# Fitting a nanobody to the surface of ribonuclease H

This site on ribonuclease H from an Armatimonadota bacterium mixes small helical side chains, exposed loop and strand backbone, and charges of both signs. A binder has to cover the nonpolar patches while compensating the polar groups for the water they lose. All structures and binding changes here are computed predictions, not measurements.

Target sequence: MRVELWVDGASSGNHKRGRERRAGAGIVARSGRFQKEYSIPLGDATNQQAELIAVREGLLRIKNRAEADVVVYSDSAYAIGSLTADWKPKANVELIQETRALIAECRSFRMVKVAGHAGDPGNERANDLAVAATRRDAPHP

Starting nanobody: QLQLVESGGGLVQAGGSMRLSCAASRNVRDYAMGWHRQAPGKQRELVAKIVLDVKIEADSVKGRFTISRDNTKNTVYLQMNSLKVEDTAVYYCAANSLTEEPGYWGQGTQVTVSS

Co-folded model of the target and the binder:
Amino acid sequence: MRVELWVDGASSGNHKRGRERRAGAGIVARSGRFQKEYSIPLGDATNQQAELIAVREGLLRIKNRAEADVVVYSDSAYAIGSLTADWKPKANVELIQETRALIAECRSFRMVKVAGHAGDPGNERANDLAVAATRRDAPHP
Amino acid sequence: QLQLVESGGGLVQAGGSMRLSCAASRNVRDYAMGWHRQAPGKQRELVAKIVLDVKIEADSVKGRFTISRDNTKNTVYLQMNSLKVEDTAVYYCAANSLTEEPGYWGQGTQVTVSS
Repeated sequence: MRVELWVDGASSGNHKRGRERRAGAGIVARSGRFQKEYSIPLGDATNQQAELIAVREGLLRIKNRAEADVVVYSDSAYAIGSLTADWKPKANVELIQETRALIAECRSFRMVKVAGHAGDPGNERANDLAVAATRRDAPHP
Repeated sequence: QLQLVESGGGLVQAGGSMRLSCAASRNVRDYAMGWHRQAPGKQRELVAKIVLDVKIEADSVKGRFTISRDNTKNTVYLQMNSLKVEDTAVYYCAANSLTEEPGYWGQGTQVTVSS
């Protein structure tokens, strides 16, 4: 079964003032005629973490990964490099390792770099979902 | 274009061991590399794969078969131990780029396990 995932991460907030960043993940999942959307508040996370988490969360929502042919569309060179190149990560090690394990479970897997705001299918929507997730407040400590 | 050539198959007694090799025509360190097998009258099935730093083994061969690779030789291996007659099949090497299409297959190598 072919599954297409458009993913995007967003992070906002002013960490220079000691406040938590507000991050979000946006995912558009498509399989045949079916489409699902996810807008997930991530709390305090960096842009790079949000990009990786968006991939992980998209993969976690695939019920039968061993029978899935998965294509992930992302505008993040960081996420693509971290998840498709055979090199040891220096940061976000556990998140990258966890996501690579999910990737390996897929029957087949590929990531495709897309340009942000270029009209790519699903990319604008995934971005909107990620940004919307950053606007949902978490309890401030 | 990527070419894959399997070698190392042949006849082996049950309980024995065998190592298959898959030589790639260029660097494959960023590929998902796998071994599949097809017995007569059956569908091709995954045996083992290696995706970056993650190894996956099919349940039917867990603990008996190990996939590995040597990126300096552009070669992927399948070490097969405790072989059983039901392991008899043509074994195929597969390579799938994590960023490009299409996937690639080798020609296959026959493994025959006699009782």

Numbering is sequential along each chain rather than by an antibody scheme. Initially, the binder's CDR1 meets the target loop around Asp86, CDR2 lies against the helix bearing Arg100 and Ala104, and CDR3 reaches Thr84, Arg110 and Met111. Each candidate mutates the parent sequence, the best binder design so far, and is compared with it.

## Leucine 98 to aspartate, threonine 99 to tryptophan

Both original CDR3 residues rest on target Thr84, and Leu98 also shares a backbone hydrogen bond with target Met111. The candidate is likely a far poorer binder than the parent sequence. No reliable pose emerges. Burying a carboxylate or accommodating an indole could each be costly.

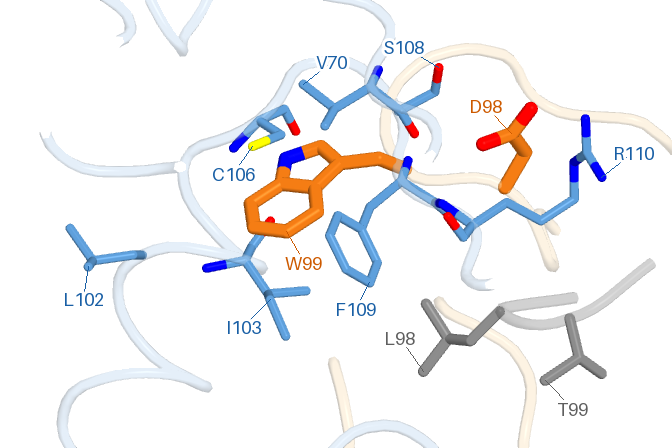
Leucine 98 to aspartate and threonine 99 to tryptophan, overlaid on the parent pose near target Ile103, Phe109 and Arg110, with old side chains gray, new ones orange and target residues blue. These views use one predicted model apiece and draw its polar contacts as dashes; the text follows the consensus of the predictions, so the two can differ.

## Aspartate 53 to phenylalanine, valine 54 to glutamate

In CDR2, Asp53 forms a salt bridge with target Arg100, while Val54 lies against target Arg100, Ala101 and Ala104. The variant is predicted to associate far less readily. It cannot be placed with confidence, but removing an ion pair and putting charge against alanine methyl groups are both plausible penalties.

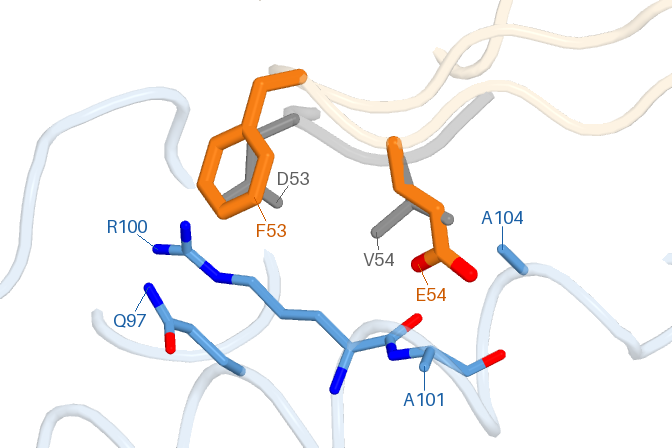
Aspartate 53 to phenylalanine and valine 54 to glutamate, overlaid on the parent pose beside target Arg100, Ala101 and Ala104.

## Glutamate 57 to tyrosine

Glu57 in CDR2 makes no lasting contact with the target. The predicted consequence is roughly preserved binding, and the parent sequence stays. Tyrosine finds no steady partner either, which probably explains the indifference.

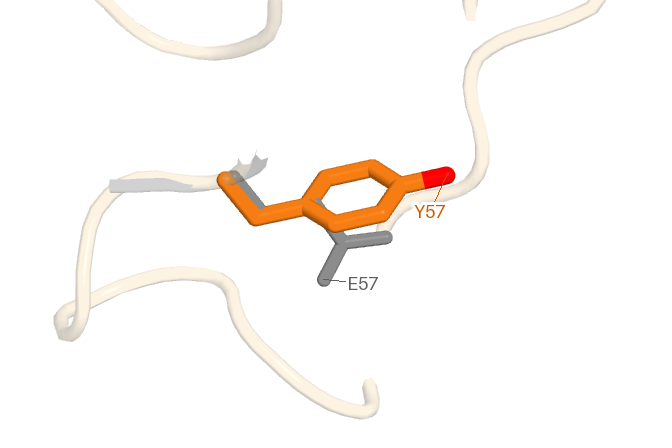
Glutamate 57 to tyrosine, with no target residue close enough to draw.

## Aspartate 30 to threonine

Asp30 in CDR1 touches target Ala85 and hydrogen-bonds to the backbone of target Asp86. The variant is predicted to bind better and becomes the parent sequence. Thr30 keeps the Ala85 contact without the hydrogen bond, while binder Leu52 loses its contact with Ala85. The benefit may come from removing a negative charge beside the target's aspartate.

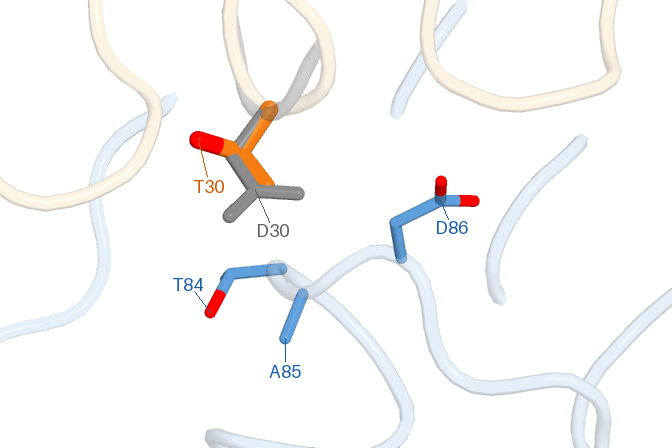
Aspartate 30 to threonine beside target Thr84, Ala85 and Asp86.

## Valine 54 to proline, isoleucine 56 to threonine

Both CDR2 residues cover target Ala104, with Val54 also reaching Arg100 and Ala101. This is likely a much poorer binder, and its pose is uncertain. Proline removes a backbone NH and may distort the loop, while threonine brings a hydroxyl to a nonpolar contact.

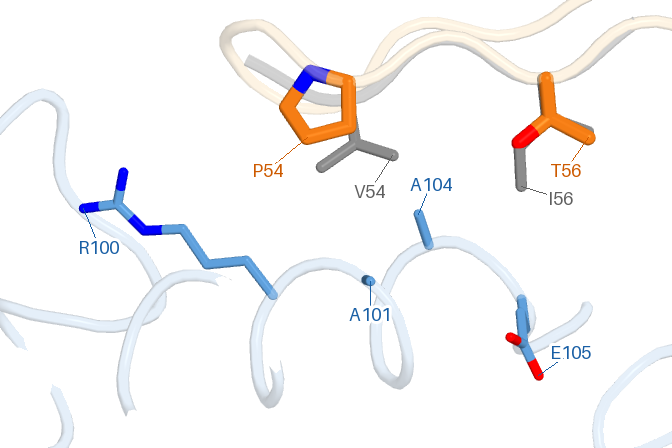
Valine 54 to proline and isoleucine 56 to threonine, overlaid on the parent pose near target Arg100, Ala101 and Ala104.

## Valine 54 to leucine, glutamate 101 to aspartate

Binder Val54 sits on the target helix, and Glu101 in CDR3 lies along target Arg110, forming a salt bridge. The candidate is expected to associate much less readily. Leu54 keeps valine's partners and Asp101 keeps the bridge, but binder Asp53 loses target Arg100 and binder Thr30 loses target Ala85. The longer leucine may shift the nanobody, although neither mutation is tested alone.

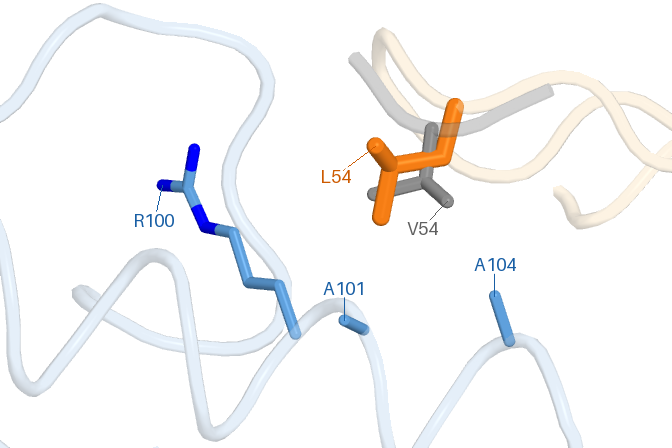
Valine 54 to leucine against target Arg100, Ala101 and Ala104.

## Serine 97 to isoleucine

Ser97 in CDR3 only grazes target Phe109. The computed consequence is greatly weakened binding. There is no dependable pose to inspect, but a bulky, branched side chain may not fit the loop conformation that serine allows.

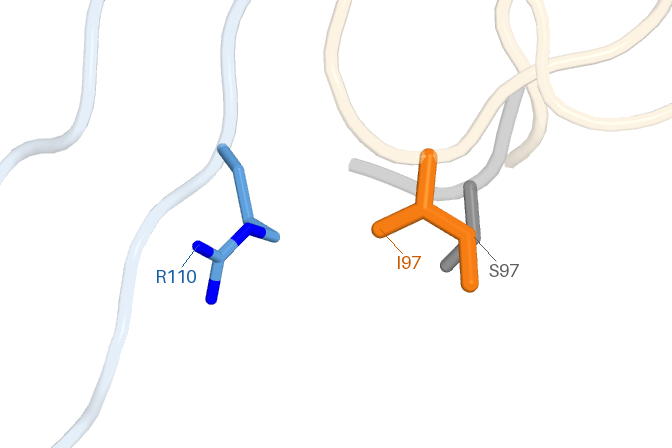
Serine 97 to isoleucine, overlaid on the parent pose near target Arg110.

## Threonine 99 to isoleucine, glutamate 101 to aspartate

In CDR3, Thr99 contacts target Thr84 and Glu101 pairs with target Arg110. The variant is predicted to bind better, and both mutations carry forward. Ile99 stays on Thr84, while Asp101 has no steady contact in this model. Binder Arg29 trades its packing and salt bridge with target Asp86 for a backbone-to-backbone hydrogen bond there and packing on target Trp87. Binder Leu52 also gains target Leu83. A more hydrophobic residue 99 may help, but the credit belongs to the pair.

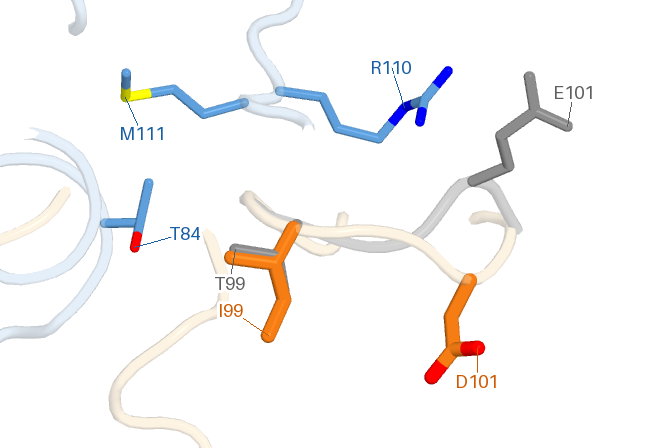
Threonine 99 to isoleucine and glutamate 101 to aspartate near target Thr84, Arg110 and Met111.

## Arginine 29 to tyrosine, valine 54 to tyrosine

Arg29 in CDR1 now hydrogen-bonds to the target's Asp86 backbone and leans on Trp87, while binder Val54 touches target Arg100 and Ala104. The candidate is likely a far poorer binder. No convincing pose results, perhaps because rigid rings cannot stand in for a flexible arginine and a compact valine.

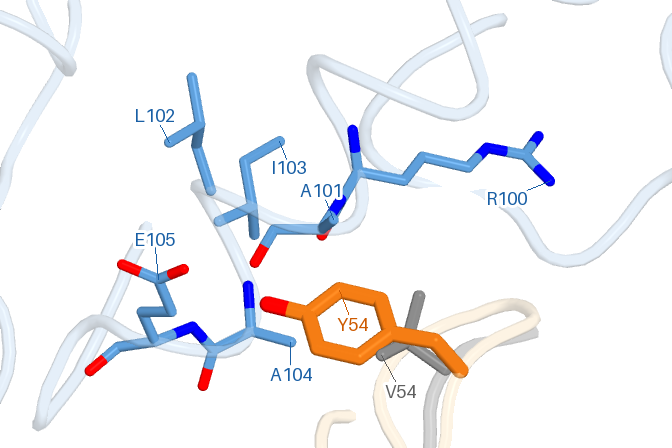
Valine 54 to tyrosine, overlaid on the parent pose beside target Arg100, Ala101 and Ala104.

## Arginine 29 to glycine

This mutation removes the binder side chain lying against target Trp87, next to Asp86. The variant is predicted to associate far less readily. Gly29 retains the backbone-to-backbone bond with Asp86, but the Trp87 contact goes, as does the packing of binder Thr30 on target Ala85 and of framework Arg69 on Asp86. Arginine therefore seems to steady its neighbours as well.

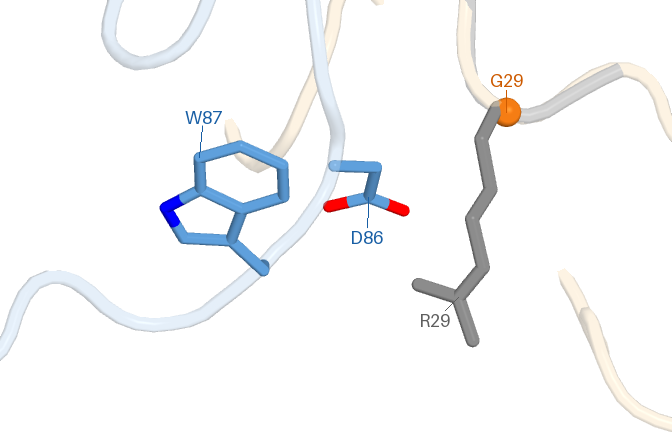
Arginine 29 to glycine beside target Asp86 and Trp87.

## Isoleucine 56 to valine, asparagine 96 to glutamine

Ile56 in CDR2 rests on target Ala104, whereas Asn96 in CDR3 has no steady target partner. The predicted consequence is strengthened binding, and both mutations join the parent sequence. Val56 merely brushes Ala104 and Gln96 makes no lasting contact, so the contacts do not explain the gain.

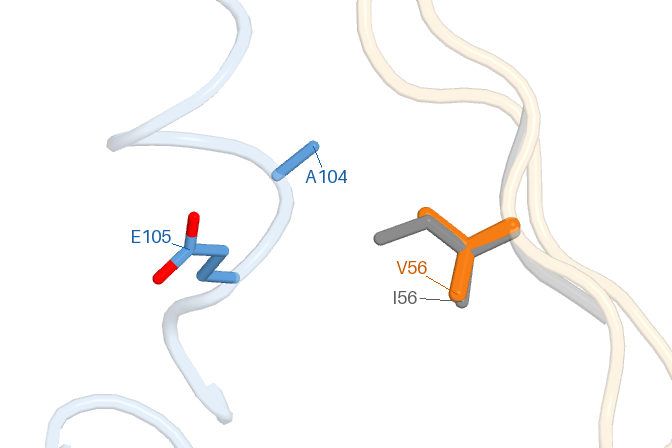
Isoleucine 56 to valine near target Ala104 and Glu105.

## Arginine 29 to glutamine, threonine 30 to serine

In CDR1, Arg29 engages target Asp86 and Trp87, and Thr30 covers target Ala85. The variant is predicted to bind worse. Gln29 preserves the hydrogen bonding but lies against Asp86 instead of Trp87, and Ser30 exchanges the Ala85 contact for a hydrogen bond to the target's Thr84 backbone. The new contacts apparently do not repay the lost packing.

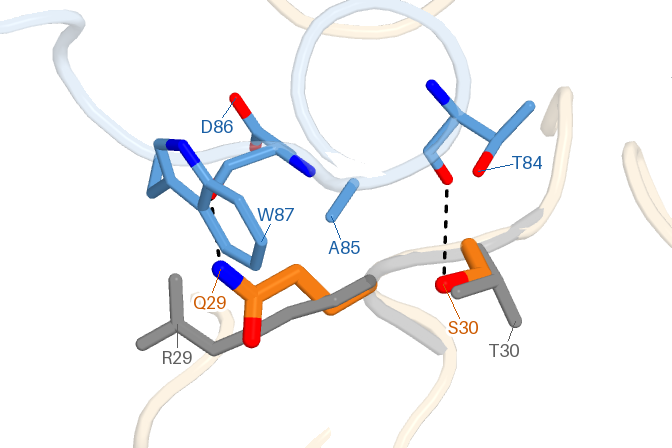
Arginine 29 to glutamine and threonine 30 to serine beside target Thr84, Ala85, Asp86 and Trp87.

## Arginine 29 to glycine in the updated parent sequence

With Val56 and Gln96 in the binder, Arg29 still holds the target's Asp86 backbone and Trp87. The glycine candidate is again likely a far poorer binder. Gly29 now only skims target Thr84, Ala85 and Asp86. Binder Leu52 gains Asp86, but binder Thr30 and Arg69 lose their packing as before, supporting an organizing role for Arg29.

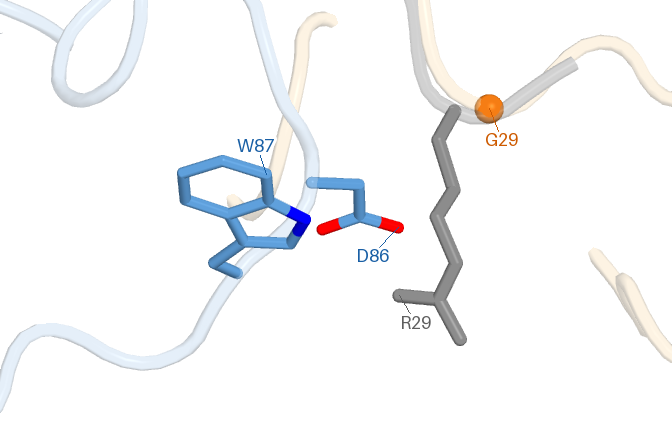
Arginine 29 to glycine near target Asp86 and Trp87.

## Arginine 29 to glycine, aspartate 53 to glycine

These mutations remove the binder side chains that meet target Trp87 and Arg100, respectively. The variant is expected to associate less readily, though the drop is smaller than with Gly29 alone. Gly29 keeps its backbone bond to target Asp86, which Gly53 grazes. Binder Leu52 and Val56 gain packing on target Ile103 and Ala104, respectively, while binder Arg69 loses its packing on Asp86. A more flexible CDR2 may settle against the helix and partly compensate.

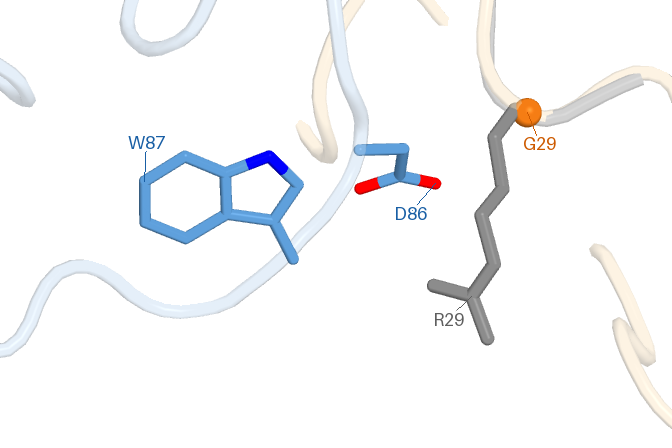
Arginine 29 to glycine in the double variant, with target Asp86 and Trp87.

## Arginine 29 to glycine, glutamate 57 to tyrosine

Binder Arg29 contacts target Asp86 and Trp87, while binder Glu57 has no stable partner. The modelled consequence is greatly weakened binding. Gly29 scarcely reaches target Thr84 and Asp86, and Tyr57 remains unengaged. Binder Val56 gains target Ala104, but binder Thr30 and Arg69 lose their packing. The single mutations suggest that glycine accounts for the decline.

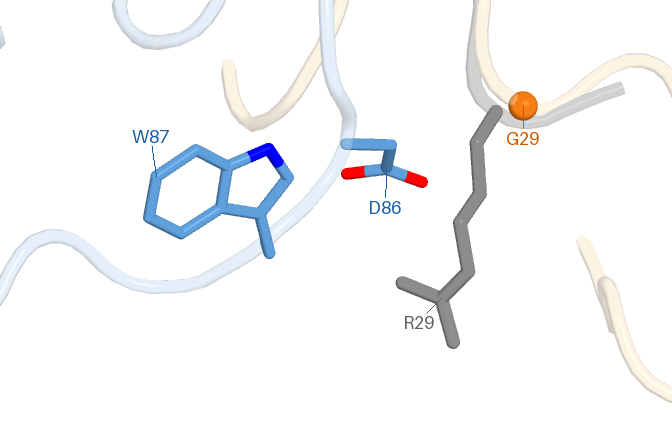
Arginine 29 to glycine in the Tyr57 variant, beside target Asp86 and Trp87.

## Aspartate 53 to tryptophan, isoleucine 99 to methionine

Binder Asp53 pairs with target Arg100, and binder Ile99 rests on target Thr84. The variant is predicted to bind far worse. Trp53 gives up the salt bridge to lie against target Asp86 and hydrogen-bond to its backbone, while Met99 reaches target Ile80 as well as Thr84. However, binder Arg29, Leu52 and Arg69 lose their packing on target Trp87, Leu83 and Asp86, respectively. The new contacts may displace more valuable ones.

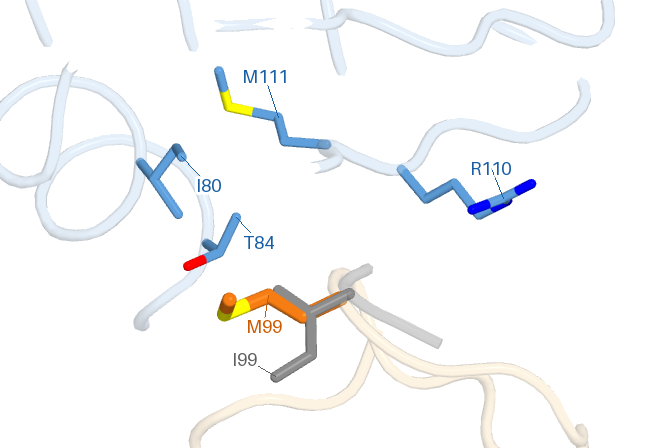
Isoleucine 99 to methionine near target Ile80, Thr84, Arg110 and Met111.

## The resulting design and what the target favors

The best design carries aspartate 30 to threonine, isoleucine 56 to valine, asparagine 96 to glutamine, threonine 99 to isoleucine and glutamate 101 to aspartate. It is predicted to bind far better than the starting nanobody, with a confidently modelled interface.

Final sequence: QLQLVESGGGLVQAGGSMRLSCAASRNVRTYAMGWHRQAPGKQRELVAKIVLDVKVEADSVKGRFTISRDNTKNTVYLQMNSLKVEDTAVYYCAAQSLIEDPGYWGQGTQVTVSS

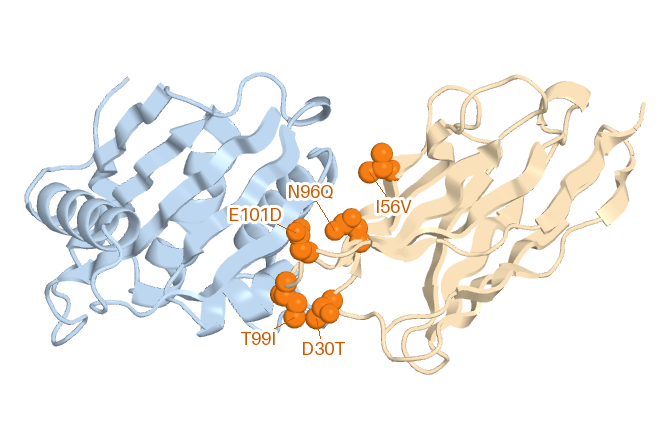
The final complex, with the target pale blue, the binder pale orange and side chains that differ from the start as orange spheres.

At the target's Ala85–Trp87 loop, the predictions favor arginine at binder position 29, combining hydrogen bonding with packing on Trp87, and neutral threonine rather than aspartate at 30. Framework Arg69 and Asn71 add a salt bridge and a hydrogen bond to target Asp86.

Along the target helices, they favor an aliphatic surface of binder Val51, Leu52 and compact Val54. Beside it, binder Lys49 bonds to the backbone of target Ala104 and Cys106, and binder Asp53 pairs with target Arg100, although glycine at 53 softens the loss of Arg29.

In CDR3, the favored design has Leu98 and Ile99 covering target Thr84, with Leu98 also touching target Phe109 and bonding to the Met111 backbone. Binder Asp101 bridges to target Arg110 in the final model, though not in every model.

The predictions argue against replacing binder Arg29 or putting isoleucine in place of small Ser97. They also disfavor bulk, charge or proline at 54, aromatics at 53, and aspartate at 98 with tryptophan at 99, though those warnings rest on paired mutations.